Engineer: The target is the DNA-binding domain of a methylated-DNA-[protein]-cysteine S-methyltransferase, from a family associated with DNA repair.

Target sequence: MEPTAKEGFFERVYQMVEQVPEGMVATYGQIAKLVGEPRRARYVGYALHVNPRPGIIPCHRIVFADGRLAPGFAFGGPEAQRELLEAEGVSFLADGRVDLSANRWPAGIE

Starting 70-residue minibinder: SNPDDDPEIMMVQFKKFGKALKAFRRYLKETGLDKLPPKEIWARLMKFVEPVMKKLDPDAAEMKAARAAQ

Modelled complex:
């Protein structure tokens, strides 16, 4: 993978993640599909770990396909991610996963 | 579901990637490079993470097994 192509992919990820509304979540795979790289969900995760604008790019709104939170979420780990999402009105299941049926951003799901 | 979006595999990869990032950010702080303009820090960060991401790519057998399990 070329450095320029990888850098462009990261920027597309950030721009897409910025569109996830407050009170909703998207999955890494969902973002990957929306930016035209459906097989690169893990690279979405890498881009969000690098996040050049913390607090501006809402990386806390991106979760695993089953609703689990990121284990090494920047700014304090999964407890910090949960707090941010709860403040936005996101619901959680008893086992700590986001309730995707109630909170999933519908973009790109068909 | 998307087999390339397997939480179990990605959770391991994210932990390893996060550890590499922490080590790199510590390096920037220890060398004073954390005081560079943000664009220069970004360029160095991109050069650092590219080989890390390639090293963390699952091989074809791992991807095939993950797809078969989903």
């Amino acid at each position: 993978m070329e450095p320029t192509a990888k850098e462009g992919f990261f920027e597309r990820v950030y721009q897409m993640v910025e569109q996830v509304p407050e009170g909703m979540v998207a999955t890494y795979g969902q973002i990957a599909k929306l930016v035209g790289e459906p097989r690169r969900a893990r690279y979405v995760g890498y881009a969000l770990h690098v996040n050049p604008r913390p607090g501006i790019i809402p990386c806390h709104r991106i979760v695993f396909a089953d609703g689990r939170l990121a284990p090494g979420f920047a700014f304090g780990g999964p407890e910090a991610q949960r707090e941010l999402l709860e403040a936005e009105g996101v619901s959680f299941l008893a086992d700590g996963r986001v309730d995707l049926s109630a909170n999933r951003w519908p973009a790109g799901i068909e | 579901s998307n087999p390339d979006d397997d939480p179990e595999i990605m959770m391991v990869q994210f932990k390893k990637f996060g550890k590499a990032l922490k080590a790199f950010r510590r390096y920037l702080k220890e060398t004073g490079l954390d005081k560079l303009p943000p664009k220069e820090i970004w360029a160095r960060l991109m050069k650092f993470v590219e080989p890390v991401m390639k090293k963390l790519d699952p091989d074809a057998a791992e991807m095939k097994a993950a797809r078969a399990a989903q």

Where is the site?

Analyst: It spans helical target residues, including F10, Y28, R42, Y46, H49 and V50, and loop residues such as R39, F64, R68 and P71. All structures and binding effects here come from computation, not measurement.

Engineer: How does E8S/L56F fare against the starting design?

Analyst: It is predicted to fare worse. In the binder's first helix, S8 gives up a salt bridge with target R68. In the second, F56 only grazes target Y46, where leucine rested. Either loss could matter.

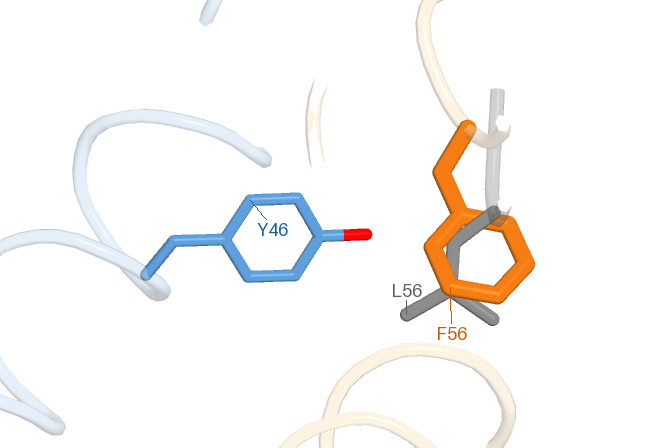
L56F near target Y46, with the old side chain gray, the new one orange and target residues blue. Throughout, dashed lines are the polar contacts of just the one model drawn; the description keeps to bonds found in a majority of the models.

Engineer: Is binding gained or reduced with D4F/M46I?

Analyst: Neither; predicted binding is about unchanged, so the start remains the current lead. Binder loop residue F4 still touches target R39, without the salt bridge. I46 keeps target F10 but loses V50. Those lost contacts seem dispensable, or are offset as binder D57 settles against target Y43.

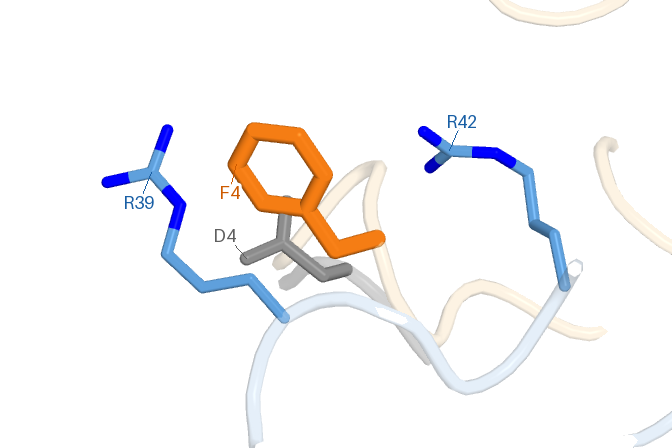
D4F with target R39 and R42.

Engineer: Does P7Q/F17P make a better or worse binder?

Analyst: A far worse one, computationally, with no reliable placement. Binder P7 lay against target F64 and D66, and binder F17 against Y46, H49 and V50. A mid-helix proline removes the aromatic ring and may also distort the first helix.

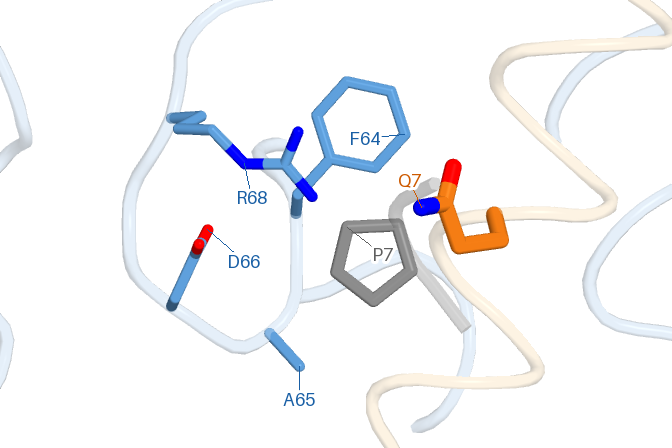
P7Q with target F64, D66 and R68.

Engineer: Should L45R/E50D go into affinity maturation?

Analyst: No; it is expected to undermine binding. Binder D50 gains a salt bridge with target K6, and R45 still touches target V50. Placing a charge beside that nonpolar valine may cost more than the bridge returns.

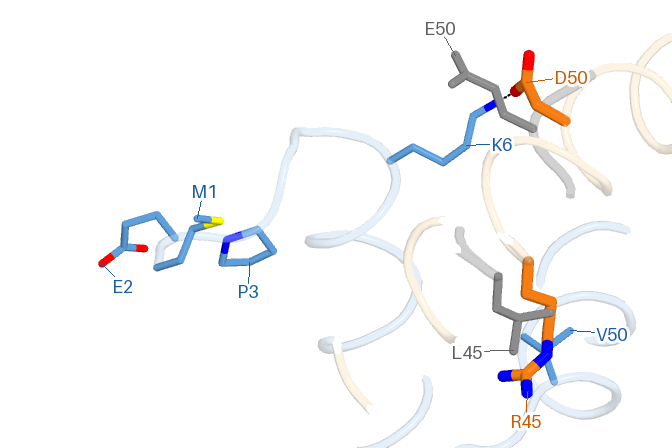
L45R/E50D with target K6 and V50.

Engineer: How does D5E/M11A compare with the current lead?

Analyst: About equally in the predictions, so it isn't kept. Binder E5 trades a hydrogen bond to target G29's backbone for contact with A65. The smaller A11 keeps target F64 and P71 but loses R68. A new hydrogen bond from binder R25 to target V50's backbone may compensate.

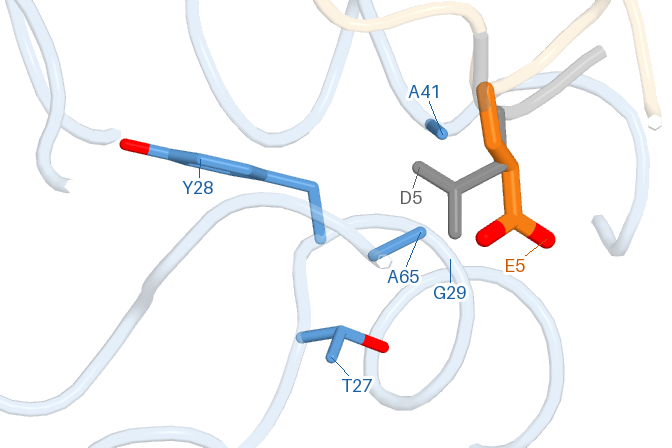
D5E with target G29, A41 and A65.

Engineer: What happens to binding with D5N/M46F?

Analyst: Predicted binding is reduced. Binder N5 loses the hydrogen bond to target G29, and F46 shifts from target V50 toward E7 while keeping F10. Binder D4's salt bridge and L56's contact with target Y46 also disappear, so the cost may be spread out.

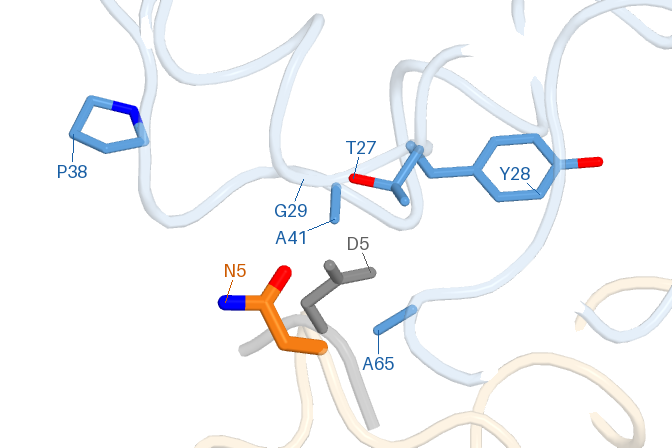
D5N with target G29, P38, A41 and A65.

Engineer: Is P7R/M10L a better or worse binder?

Analyst: Far worse, by prediction, and its position becomes uncertain. Binder M10 nestled among target Y28, A41, R42 and F64, where branched leucine may fit poorly. Arginine at 7 also brings positive charge near target R68.

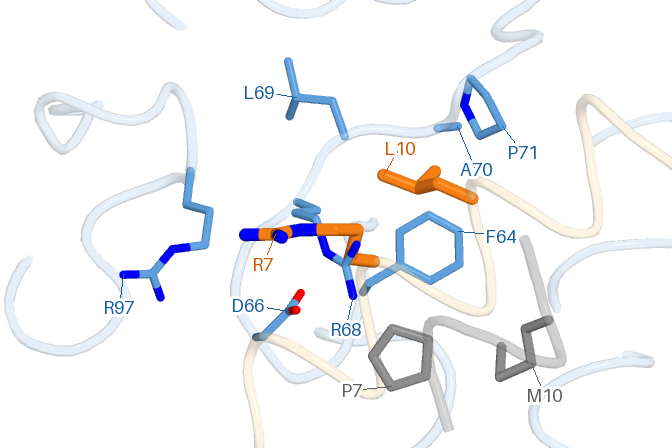
P7R/M10L overlaid on the earlier pose, with target F64, D66 and R68.

Engineer: Does Q13H/F14K belong in affinity maturation?

Analyst: No; modelled binding falls sharply, with no dependable pose. Binder Q13 touched target Y46, while F14 filled a pocket of target Y28, R42, G45, Y46, H49 and F64. Burying lysine's charge in that largely aromatic space is the likelier problem.

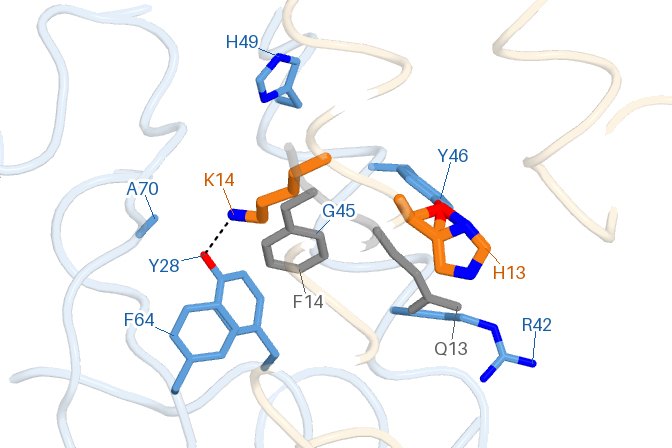
Q13H/F14K with target Y28, Y46, H49 and F64.

Engineer: How does Q13I/M53Q fare?

Analyst: Far worse in the model, which cannot place it convincingly. Binder M53 lay among target K6, F10, Y43 and Y46, and a polar amide probably suits those rings less. Isoleucine also changes the neighbor of target Y46 at binder position 13.

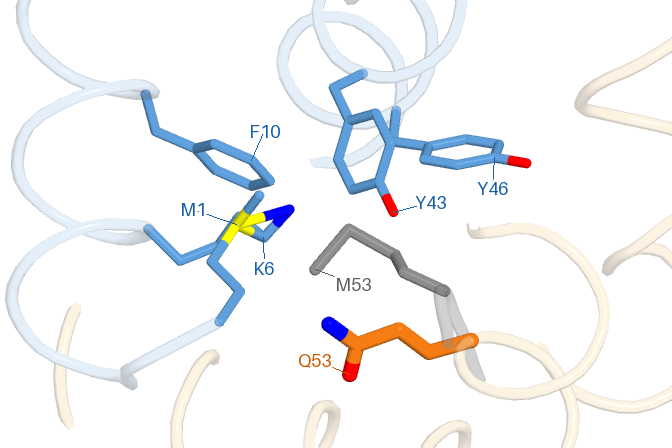
M53Q overlaid on the earlier pose, with target K6, F10, Y43 and Y46.

Engineer: Is binding gained or reduced with E8D/W42R?

Analyst: Gained, according to the prediction, making this the current lead. Binder D8 preserves the salt bridge with target R68. In the second helix, W42 rested against target Y14, V50 and P52; arginine keeps P52 and hydrogen-bonds to Y14 and V50's backbone. Those bonds plausibly help, though the mutations aren't separated.

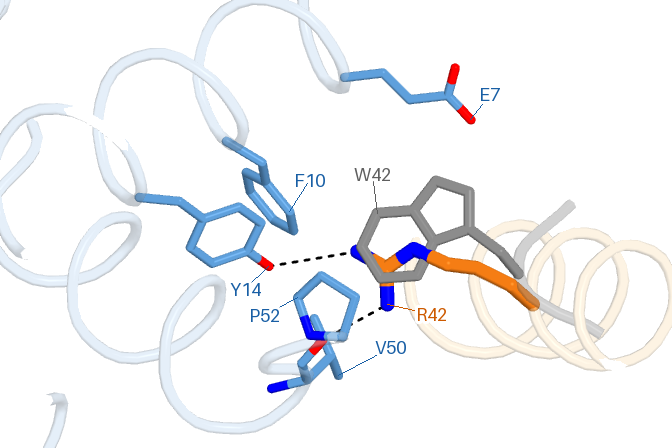
W42R with target Y14, V50 and P52.

Engineer: Does F14Y/F17R improve or worsen that binder?

Analyst: It is predicted to be far worse, with no trustworthy arrangement. Tyrosine adds a hydroxyl to the pocket by target Y28 and F64, while arginine replaces the ring against target Y46, H49 and V50. Both surfaces may prefer nonpolar partners.

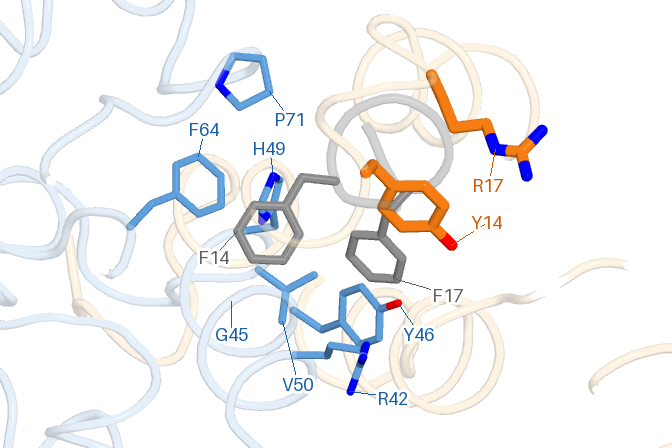
F14Y/F17R overlaid on the earlier pose, with target Y46, H49, V50 and F64.

Engineer: Should D5I/M53Q go forward?

Analyst: No; computed binding is much weaker and the pose unresolved. Isoleucine's side chain cannot hydrogen-bond to target G29 as binder D5 did. M53Q now appears in two badly scoring pairs, suggesting that methionine matters beside the target's aromatic rings.

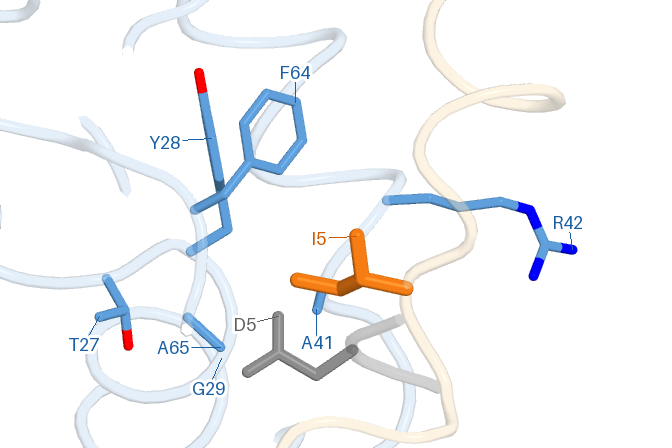
D5I with target G29 and A41.

Engineer: How does D5W/F17W compare?

Analyst: It is expected to fare far worse, without a credible docking position. Tryptophan replaces both the small binder loop residue at target G29 and the phenylalanine at target H49 and V50. Being aromatic may not suffice if the ring is too large.

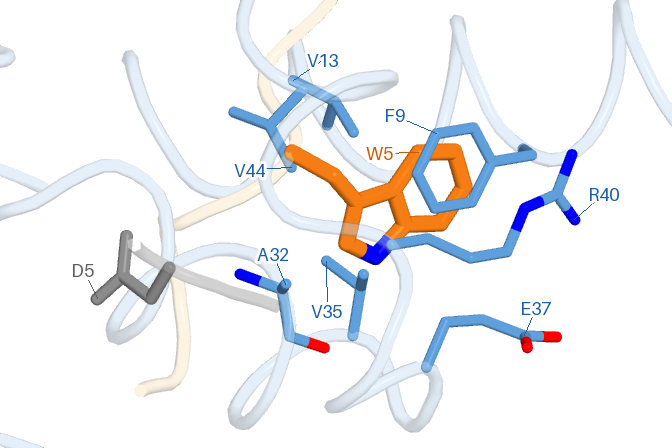
D5W overlaid on the earlier pose, with target V35, E37 and R40.

Engineer: Does M11L/F14M raise or reduce binding?

Analyst: It greatly reduces predicted binding. Binder L11 keeps only target F64, losing R68 and P71. M14 stays in the pocket but loses target R42, Y46 and P71. Since alanine at 11 was tolerated in another pair, the missing ring at 14 is the stronger suspect.

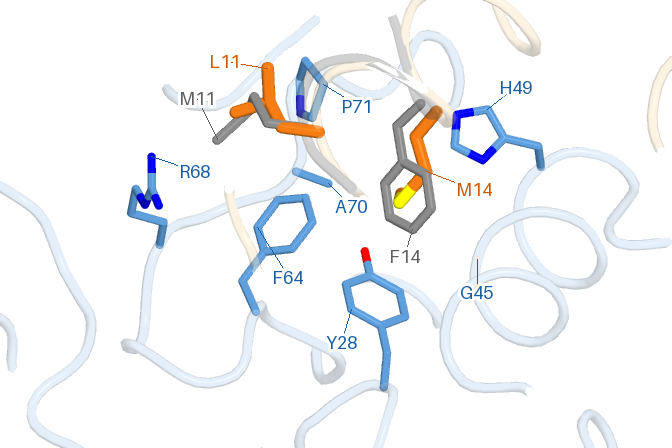
M11L/F14M with target Y28, H49, F64 and P71.

Engineer: Would P7V/E50I be a better or worse binder?

Analyst: Far worse, the model suggests. Binder V7 keeps target F64 and D66 and adds R68, while I50 makes no lasting contact. Elsewhere, binder D5 loses its hydrogen bond, and L56 and P58 lose their contacts. Proline may help position the first helix.

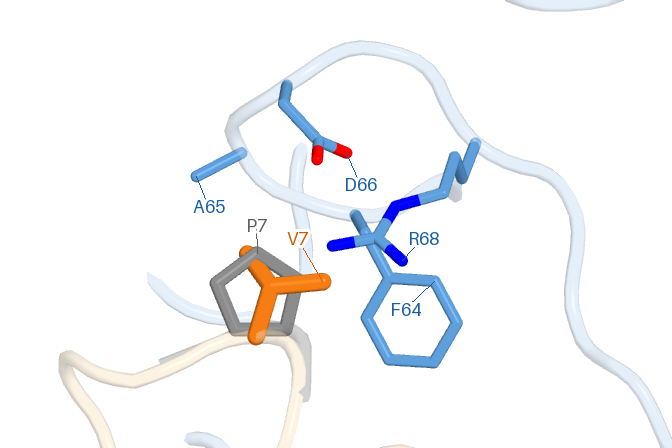
P7V with target F64, D66 and R68.

Engineer: Should D59E/A60V go into affinity maturation?

Analyst: Yes; it is predicted to boost binding and becomes the current lead. In the binder's second helix, V60 now leans on target R42, while E59 makes no stable contact. Binder D4's salt bridge and P58's contact with that arginine disappear, as does F14's contact with target Y46. Valine's added nonpolar surface may help, but contacts explain the gain only partly.

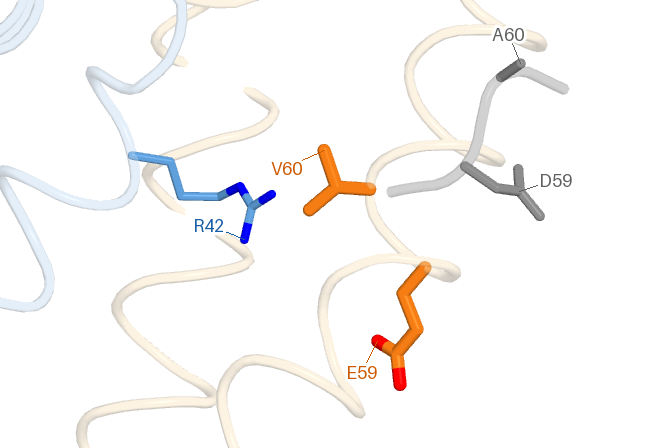
D59E/A60V near target R42, with the old binder overlaid on the new pose.

Engineer: How does D5Y/V60A fare against that lead?

Analyst: Worse, by prediction. Binder Y5 hydrogen-bonds to target P38's backbone instead of G29's. A60 still touches target R42, with a smaller side chain. Either mutation could be responsible, and added binder contacts with target Y43 and Y46 don't rescue it.

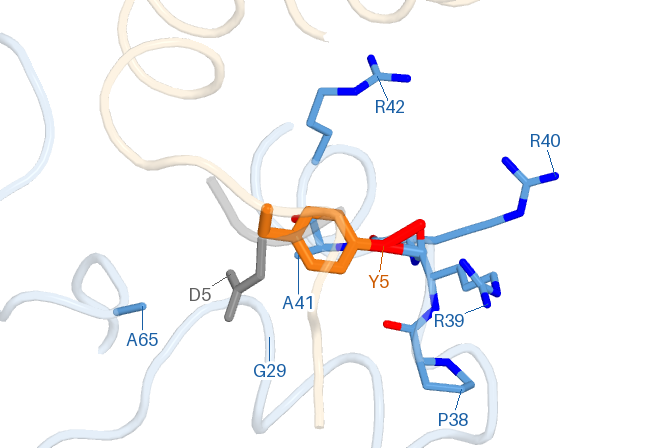
D5Y with target G29, P38 and A41.

Engineer: Is binding gained or reduced with L21Y/M46I?

Analyst: Greatly reduced, in the model. Binder Y21 still meets target H49 and V50, while I46 moves from target F10 to K6. Binder M10, F14 and K15 each lose a contact. M46I was tolerated in an earlier pair, so bulky tyrosine may be displacing the first helix.

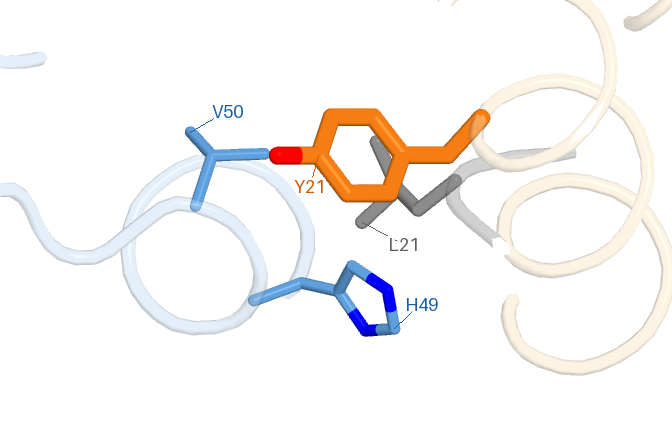
L21Y with target H49 and V50.

Engineer: Does F17L/L21A make a better or worse binder?

Analyst: A far worse one, as predicted binding goes. Both smaller side chains lose target V50, and A21 only brushes H49. Binder R42 also loses its hydrogen bonds. New ones from binder Q13 and R25 apparently cannot replace the nonpolar fit.

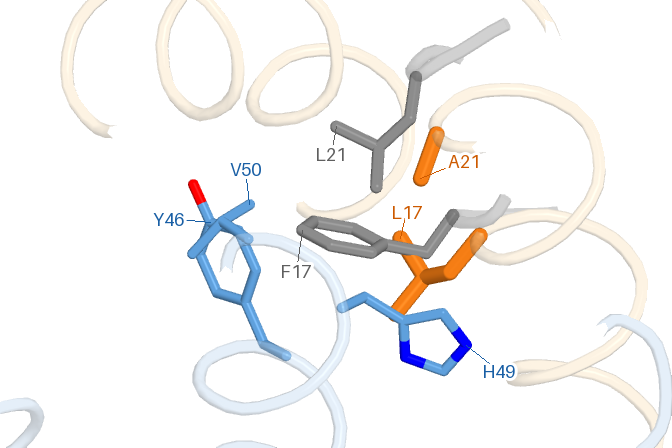
F17L/L21A with target Y46, H49 and V50.

Engineer: Which candidate is best overall?

Analyst: The one carrying E8D/W42R/D59E/A60V. It is predicted to bind far better than the start, with a confidently modelled interface.

Final sequence: SNPDDDPDIMMVQFKKFGKALKAFRRYLKETGLDKLPPKEIRARLMKFVEPVMKKLDPEVAEMKAARAAQ

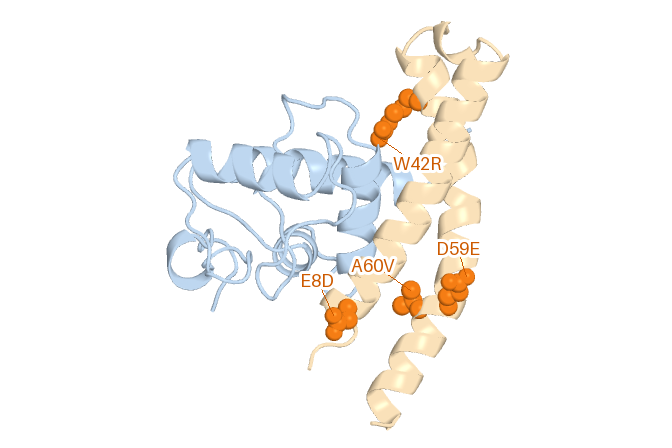
The final complex, with the target pale blue, the binder pale orange and the mutated side chains as orange spheres.

Engineer: So what does this target want from a binder?

Analyst: The predictions favor a close-fitting nonpolar core, although paired mutations leave individual contributions uncertain. That means binder F14 in the pocket by target Y28 and F64, with M10 alongside and P7 near the first helix's start. Binder F17 and L21 cover target H49 and V50, and M53 meets target F10, Y43 and Y46.

Around that core, they favor an acid at binder position 8 for target R68, arginine at 42 for target Y14 and V50's backbone, and valine at 60 against target R42. Binder positions 4, 11 and 46 tolerate some substitutions. The predictions argue against charged or polar groups in the core, proline in mid-helix, and shrinking or enlarging the side chains at 14, 17 and 21.